How can an antibody grip a surface where greasy leucines sit among charged arginines and polar loops? Covering hydrocarbon is favorable, but every polar group stripped of water needs a new partner. That is the problem posed by this site on a DUF982 domain-containing protein from Labrys.

Target sequence: MHVHIWSSPVRLKNGAGQPRIIATTEEAANFLLLNWPIETGEKFVEARRACLDVVNGIRPPDDARQAFIDACEEAGLSVVS

Starting antibody Fv: VH: QVQLVQSGSELKKPGASVKVSCKASEYTFTNNNINWVKQAPGQGFEWMGWIDADLGKATYAQGFTGRFVFSLDTSVSTAYLQISSLKAEDTATYYCANLTDRGLEYWGQGTTVTVSS VL: DVVMTQTPPSLPVNPGEPASISCRSSQSVLLSKDNTMLHWYLQKPGQSPQLLIYKVSNRFSGVPDRFSGSGSGTDFTLKISWVEAEDVGVYFCSQILHKPITFGGGTKLEIK

Backbone model:
Amino acid sequence: MHVHIWSSPVRLKNGAGQPRIIATTEEAANFLLLNWPIETGEKFVEARRACLDVVNGIRPPDDARQAFIDACEEAGLSVVS
Amino acid sequence: QVQLVQSGSELKKPGASVKVSCKASEYTFTNNNINWVKQAPGQGFEWMGWIDADLGKATYAQGFTGRFVFSLDTSVSTAYLQISSLKAEDTATYYCANLTDRGLEYWGQGTTVTVSS
Amino acid sequence: DVVMTQTPPSLPVNPGEPASISCRSSQSVLLSKDNTMLHWYLQKPGQSPQLLIYKVSNRFSGVPDRFSGSGSGTDFTLKISWVEAEDVGVYFCSQILHKPITFGGGTKLEIK
């Protein structure tokens, strides 16, 4: 199985620490599963779906990247790049 | 091997506060989560919520949004659970644990907080 | 919240006999194909819980092959092909797909 690497990583701003770096669809899917707040919205649902579609070969990896960014913005996570 | 080592058990009076520590001892805290779980005497488990060890953001389950505070000191790879205004119903063993897609994979040894007058 | 219902709450067995524990979730815990977020833990007397089986049927490192998990949909089973004295403790199922993370009420395994 191949890791679905994005064209560029997403960096999440951390106050005092190093940026959290998400560079693959698999990393994003794990972050959405393990590190998301209880309340979710439309962008969270789309991000989870996009990650599944990428892993199943239906969508290009960068679709999951953009959907993940949108979910981060919905959740109030600061995307640096 | 990941180890989560918690502070020692505490005996407290109602209205006091307690701060439980959870230190990761063979592992950096980067890209980790710390979940907190309550086990009242003779009962099962209640997930209390978690803190993102990288981002420092805490999320609390319903019922734990008031008197409970999760925090971090990344310089010593330690997470904390603080409970204020202790009540008798807070008597329990509190665990820290690391969550992966395999579940709560690594557990601290637990810290028993006993609240009695 | 996803309710995890375990049966039986108490399970006395003779050494060398099989044991079976049931867990039912009130909602699907399926994340994706082959990724059902249902896990089993053992809490031995005086100890913290330890992961036993993950994703329905996968044994965690160091878990003897006499432990097996199965199930589909919302119905799951943990089996011990033959019970040994070291198996005594409380068994819990749990799901992590939905927040809050929830646990079954536990099954206390005892030697008769």
């Amino acid at each position: 199985m191949h890791v679905h690497i994005w064209s560029s990583p997403v960096r999440l701003k951390n106050g005092a620490g190093q940026p959290r770096i998400i560079a693959t669809t698999e990393e994003a899917a794990n972050f959405l599963l393990l590190n998301w707040p209880i309340e979710t919205g439309e962008k969270f649902v789309e991000a989870r779906r996009a990650c599944l579609d990428v892993v199943n070969g239906i969508r290009p990896p960068d679709d999951a990247r953009q959907a993940f960014i949108d979910a981060c913005e919905e959740a109030g996570l600061s995307v640096v790049s | 091997q990941v180890q989560l080592v918690q502070s020692g058990s505490e005996l407290k009076k109602p209205g006091a506060s307690v701060k439980v520590s959870c230190k990761a001892s063979e592992y950096t805290f980067t890209n980790n989560n710390i979940n907190w779980v309550k086990q009242a005497p003779g009962q099962g488990f209640e997930w209390m919520g978690w803190i993102d060890a990288d981002l420092g953001k805490a999320t609390y389950a319903q019922g734990f949004t008031g008197r409970f505070v999760f925090s971090l000191d990344t310089s010593v790879s330690t997470a904390y659970l603080q409970i204020s205004s202790l009540k008798a119903e807070d008597t329990a063993t509190y665990y820290c644990a690391n969550l992966t897609d395999r579940g709560l994979e690594y557990w601290g040894q637990g810290t028993t907080v006993t609240v009695s007058s | 919240d996803v309710v995890m219902t375990q049966t039986p709450p108490s399970l006395p067995v003779n050494p060398g006999e099989p044991a079976s524990i049931s867990c039912r979730s009130s909602q699907s815990v399926l994340l994706s194909k082959d990724n059902t977020m249902l896990h089993w833990y053992l809490q031995k007397p005086g100890q913290s819980p330890q992961l036993l089986i993950y994703k329905v049927s996968n044994r965690f490192s160091g878990v003897p092959d006499r432990f097996s998990g199965s199930g589909s949909g919302t119905d799951f089973t943990l089996k011990i092909s033959w019970v040994e004295a070291e198996d005594v403790g409380v068994y819990f199922c749990s799901q992590i797909l939905h927040k809050p993370i929830t646990f079954g009420g536990g099954t206390k395994l005892e030697i008769k």

All structures and outcomes here are computed predictions, untested by experiment. H: and L: mark the binder's heavy and light chains, each numbered sequentially, and unprefixed residues belong to the target. Each mutant is made from, and compared with, the parent sequence, meaning the best design so far.

Does H:D54P + H:G56R + L:S32D + L:I96P strengthen the binder's hold on the target?

Result: No, predicted binding gets much weaker, and no reliable pose emerges. In the parent sequence, H:D54 in CDR-H2 forms a salt bridge with R20 and a backbone hydrogen bond to N14. Proline lacks both the charge and a backbone NH, though the other swaps may share the blame.

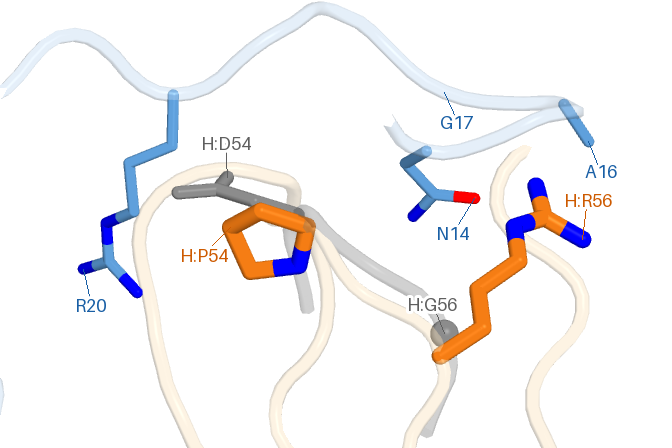
H:D54P + H:G56R near N14 and R20, with old side chains gray, new ones orange and target residues blue. Each close-up shows one of several predicted models, with close polar atoms joined by dashes; the text counts only contacts that most of the models share.

After L:L31W, does the binder attach better than before?

Result: Yes, it is predicted to attach better, and this mutant becomes the parent sequence. The CDR-L1 leucine rested against R48. Tryptophan also reaches A29 and L33, and the backbones of L:W31 and L:L30 now hydrogen-bond to R48. Its broad ring probably covers this helical patch more fully, outweighing a lost hydrogen bond from H:N31 to R20.

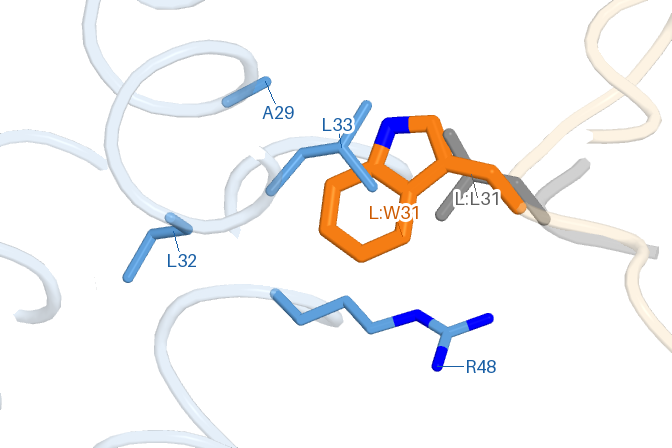
L:L31W beside A29, L33 and R48.

Does H:A58P + H:T100N + L:W31D + L:K99F help or harm binding?

Result: It harms predicted binding severely, leaving no dependable pose. Aspartate puts a charge where tryptophan covered A29 and L33, while phenylalanine cannot reproduce the hydrogen bond from L:K99 to the L33 backbone. Either could matter, but neither is isolated.

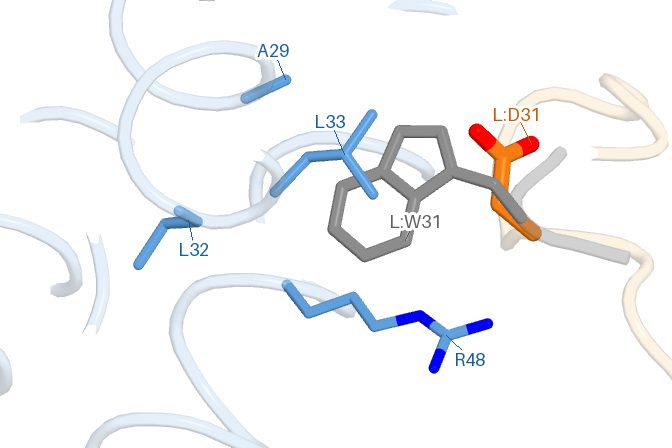
L:W31D laid onto the earlier pose, near A29, L33 and R48.

Does H:F29S + H:L55I + L:W31D + L:K99F tighten the binder's grip?

Result: No, the modelled grip is far weaker, again without a trustworthy pose. H:F29 had no stable contact, and H:L55 only grazed K13, N14 and F31. The light-chain swaps shared with the previous mutant are therefore the likelier cause.

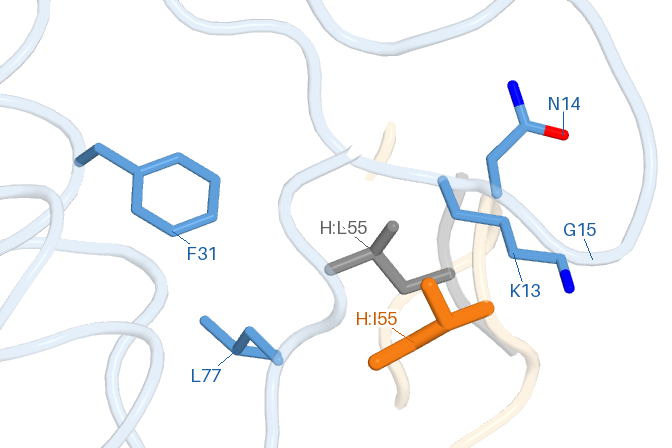
H:L55I laid onto the earlier pose, near K13, N14 and F31.

With H:K57I + H:L99G + L:M37Y + L:H98N, does the binder attach better?

Result: Yes, computed attachment improves, and all these swaps carry forward. H:K57 hydrogen-bonded to the A75 backbone, whereas isoleucine lies against N14. H:G99 gives up most contact with L34, L:Y37 keeps methionine's contact with L33, and L:N98 brushes R48.

Elsewhere, H:D52 gains a hydrogen bond to N35, the H:L55 backbone gains one to N14, and H:W50 meets L34. Heavy-chain contacts with I38 and the L:L30 bond disappear. CDR-H2 may be seated better, but no single swap can take the credit.

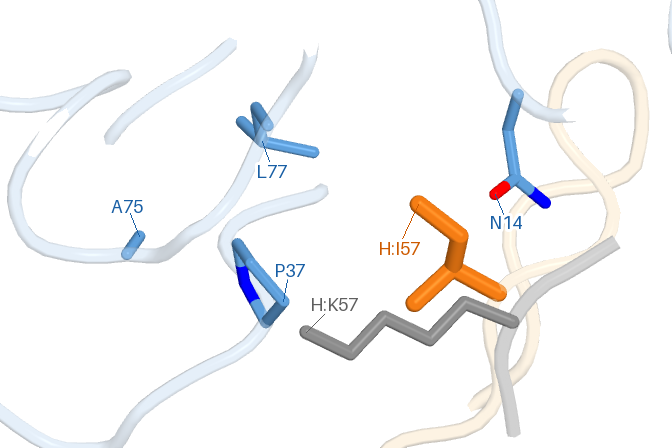
H:K57I among N14, P37, A75 and L77.

Is H:N32S + H:I57S a help or a harm?

Result: A harm, according to the prediction. H:S57 only skims N14, where isoleucine packed. New hydrogen bonds, from the H:S32 backbone to N35 and from H:T59 to the W36 backbone, apparently fail to compensate.

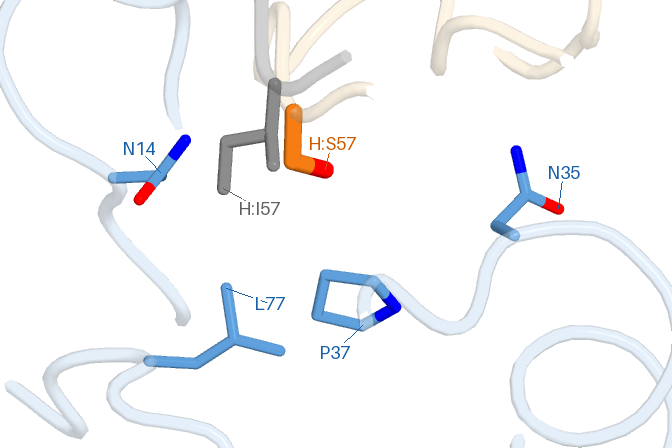
H:I57S near N14, N35 and P37.

Does H:D54L + H:T59L + H:G99F + L:L97Q strengthen the hold?

Result: No, predicted binding falls sharply, and the binder adopts a different pose. H:D54 paired with R20, but leucine sits against V45 and R48. H:L59 moves from P37 to L33 and L34, H:F99 meets P37 and E39, and L:Q97 bonds with W36 instead of R48. Losing the salt bridge may release an anchor.

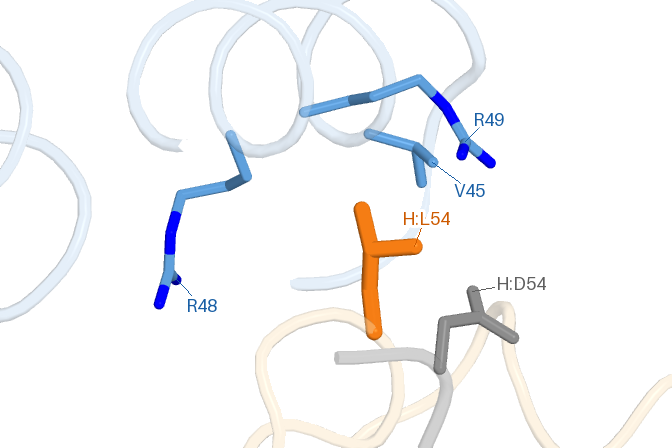
H:D54L near V45, R48 and R49, with the old binder laid onto the new pose.

After L:I96V, is attachment any better?

Result: No, the binder is expected to attach less well. This CDR-L3 isoleucine lightly touched L33 and L34, while valine, one carbon smaller, reaches only L33. Even glancing hydrophobic contact seems to count here.

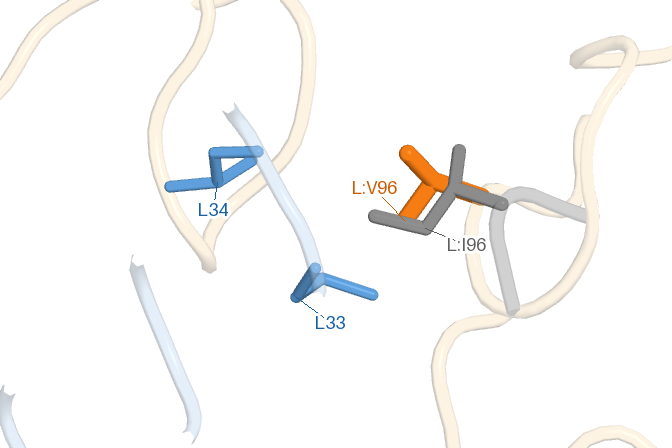
L:I96V beside L33 and L34.

Plainly, does H:I57K + L:W31M help or harm?

Result: It does great harm to modelled binding. The tryptophan, by now nestled against A29, C51 and L52, gives way to a methionine lying against R48. Lysine abandons N14 for faint contact with A75 and L77, and H:W50 loses L34. Flexible chains may fit these patches less well than a ring and a branched hydrocarbon.

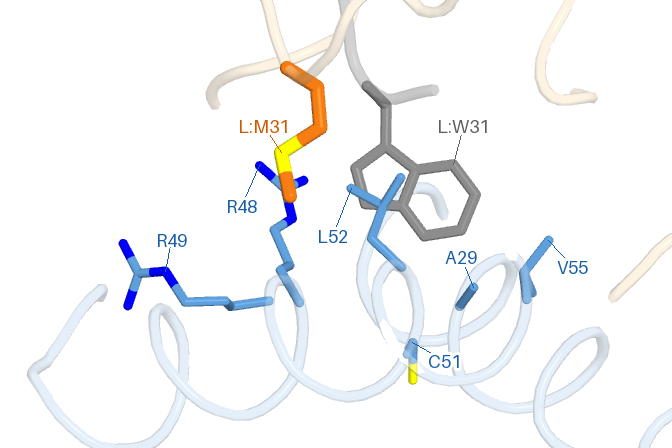
L:W31M among A29, R48, C51 and L52.

Does H:N31D + H:D52N + L:I96T + L:K99R strengthen binding?

Result: No, computed binding is much weaker. H:D31 gains a salt bridge with R20, but neutral H:N52 loses one. L:T96 leaves L33 and L34, L:R99 bonds to the backbone of W36 and I38 instead of L33, and H:W50 loses its packing against N35 and W36. The new polar contacts seem a poor exchange for the old arrangement.

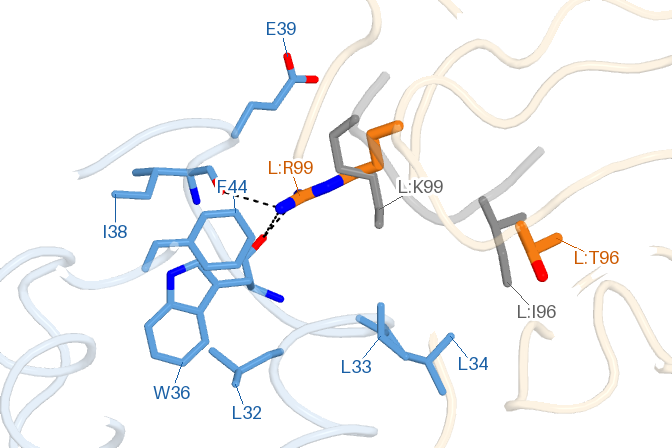
L:K99R + L:I96T near L33, L34, W36, I38 and E39.

Following H:W50Y + L:L97F, does the binder attach better?

Result: Yes, it attaches better in the prediction, and both swaps enter the parent sequence. Tyrosine preserves tryptophan's packing against L34, N35 and W36 and its hydrogen bond to the W36 backbone. L:F97 keeps the backbone bond to R48 and adds packing against it. Aromatic rings suit arginine's flat, charged end, which may explain the gain, though the swaps are not tested apart.

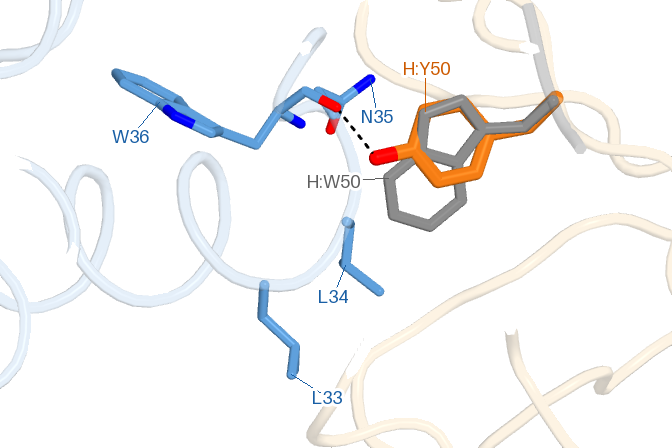
H:W50Y beside L34, N35 and W36.

Does H:T30I + L:K99A help binding or hurt it?

Result: It hurts predicted binding badly, and no convincing pose remains. H:T30 had no lasting contact, whereas L:K99 hydrogen-bonded to the L33 backbone. Alanine's side chain cannot do that, making it the stronger suspect.

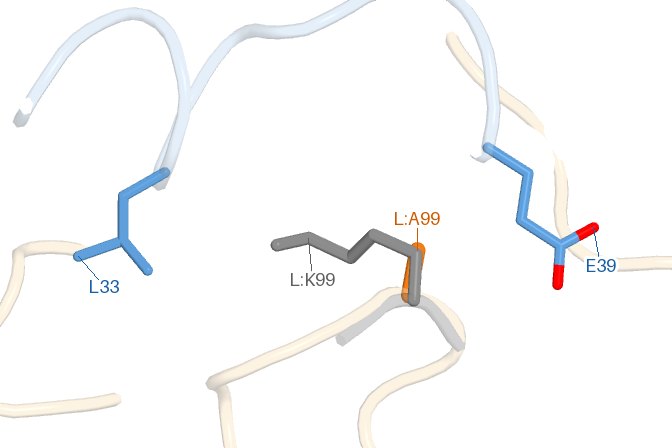
L:K99A laid onto the earlier pose, near L33 and E39.

Does H:Y50L + L:F97S give a firmer hold?

Result: No, the modelled hold weakens and the pose changes. H:L50 merely grazes E39, where tyrosine had engaged L34, N35 and W36. L:S97 leaves R48 for faint contacts from L34 to P37. The rings probably help set the binder's orientation.

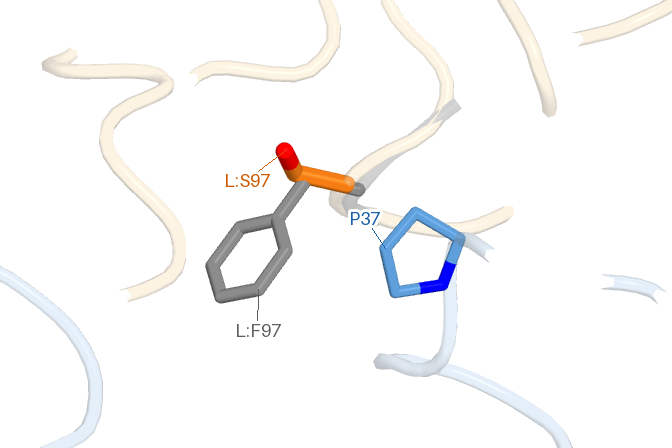
L:F97S near P37, with the old binder laid onto the new pose.

After H:L55W, does the binder attach better than before?

Result: No, it is predicted to attach far less well. Leucine fitted among L12, K13, N14, R20 and F31. Tryptophan keeps these neighbors, adds G17 and L77, and bonds to the Q18 backbone. However, its own backbone bond to N14 disappears, as do the H:D54 bond with Q18 and the H:T59 contact with P37. The bulky ring may displace the loop.

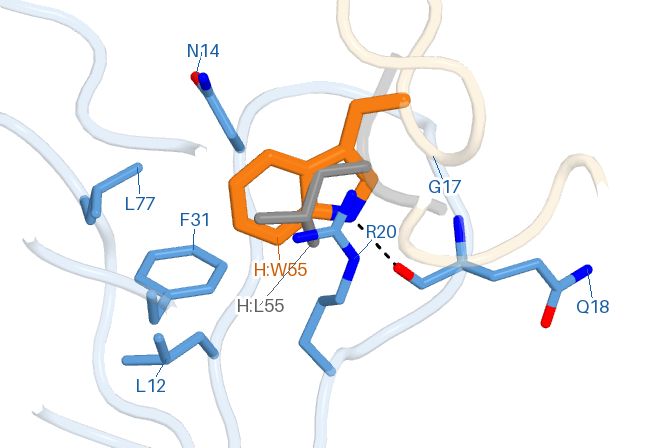
H:L55W among L12, N14, Q18, R20 and F31.

Does H:L55M + H:T59L help or harm?

Result: Neither, really. Predicted binding stays about level, and the parent sequence is kept. Methionine retains most of leucine's packing but loses K13 and the backbone bond to N14, while H:D54 loses its Q18 bond. H:L59 touches I38 as well as P37, so gains and losses may cancel.

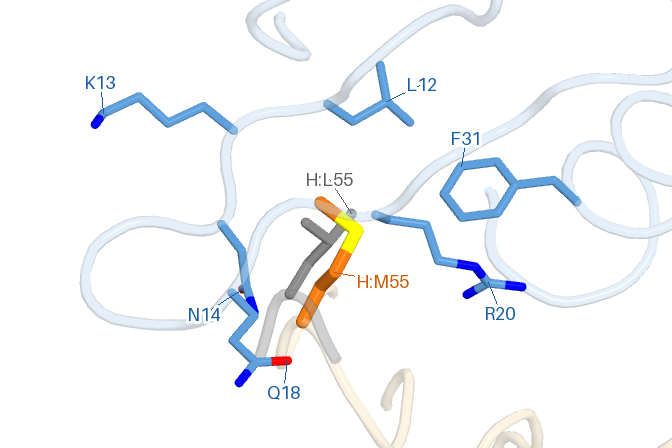
H:L55M among L12, K13, N14, R20 and F31.

The best design overall carries H:W50Y + H:K57I + H:L99G + L:L31W + L:M37Y + L:L97F + L:H98N. It is predicted to bind far better than the start, with a confidently modelled interface.

Final sequence: VH: QVQLVQSGSELKKPGASVKVSCKASEYTFTNNNINWVKQAPGQGFEWMGYIDADLGIATYAQGFTGRFVFSLDTSVSTAYLQISSLKAEDTATYYCANGTDRGLEYWGQGTTVTVSS VL: DVVMTQTPPSLPVNPGEPASISCRSSQSVLWSKDNTYLHWYLQKPGQSPQLLIYKVSNRFSGVPDRFSGSGSGTDFTLKISWVEAEDVGVYFCSQIFNKPITFGGGTKLEIK

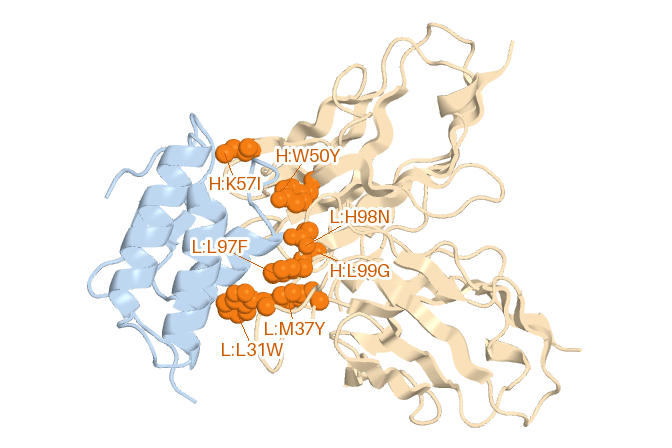
The final complex, with the target pale blue, the binder pale orange and side chains that differ from the start as orange spheres.

What does this target want from a binder?

In CDR-H2, the predictions favor the acidic H:D52 and H:D54 facing R20, a medium-sized hydrophobic residue like H:L55 beside L12 and F31, and H:I57 against N14. An aromatic hydrogen-bond donor such as H:Y50 suits the stretch from L34 to W36. On the light chain, they favor the broad ring of L:W31 over A29, C51 and L52, the aromatic L:F97 against R48, and L:Y37 and L:I96 on L33, with L:K99 bonding to that residue's backbone.

Single swaps argue most directly for keeping L:W31 and against shortening L:I96 or enlarging H:L55 to tryptophan. Combined swaps also suggest avoiding the loss of the CDR-H2 acids, the aromatic rings or L:K99. Extra contacts are not expected to help when they disturb the packing and backbone hydrogen bonds already in place.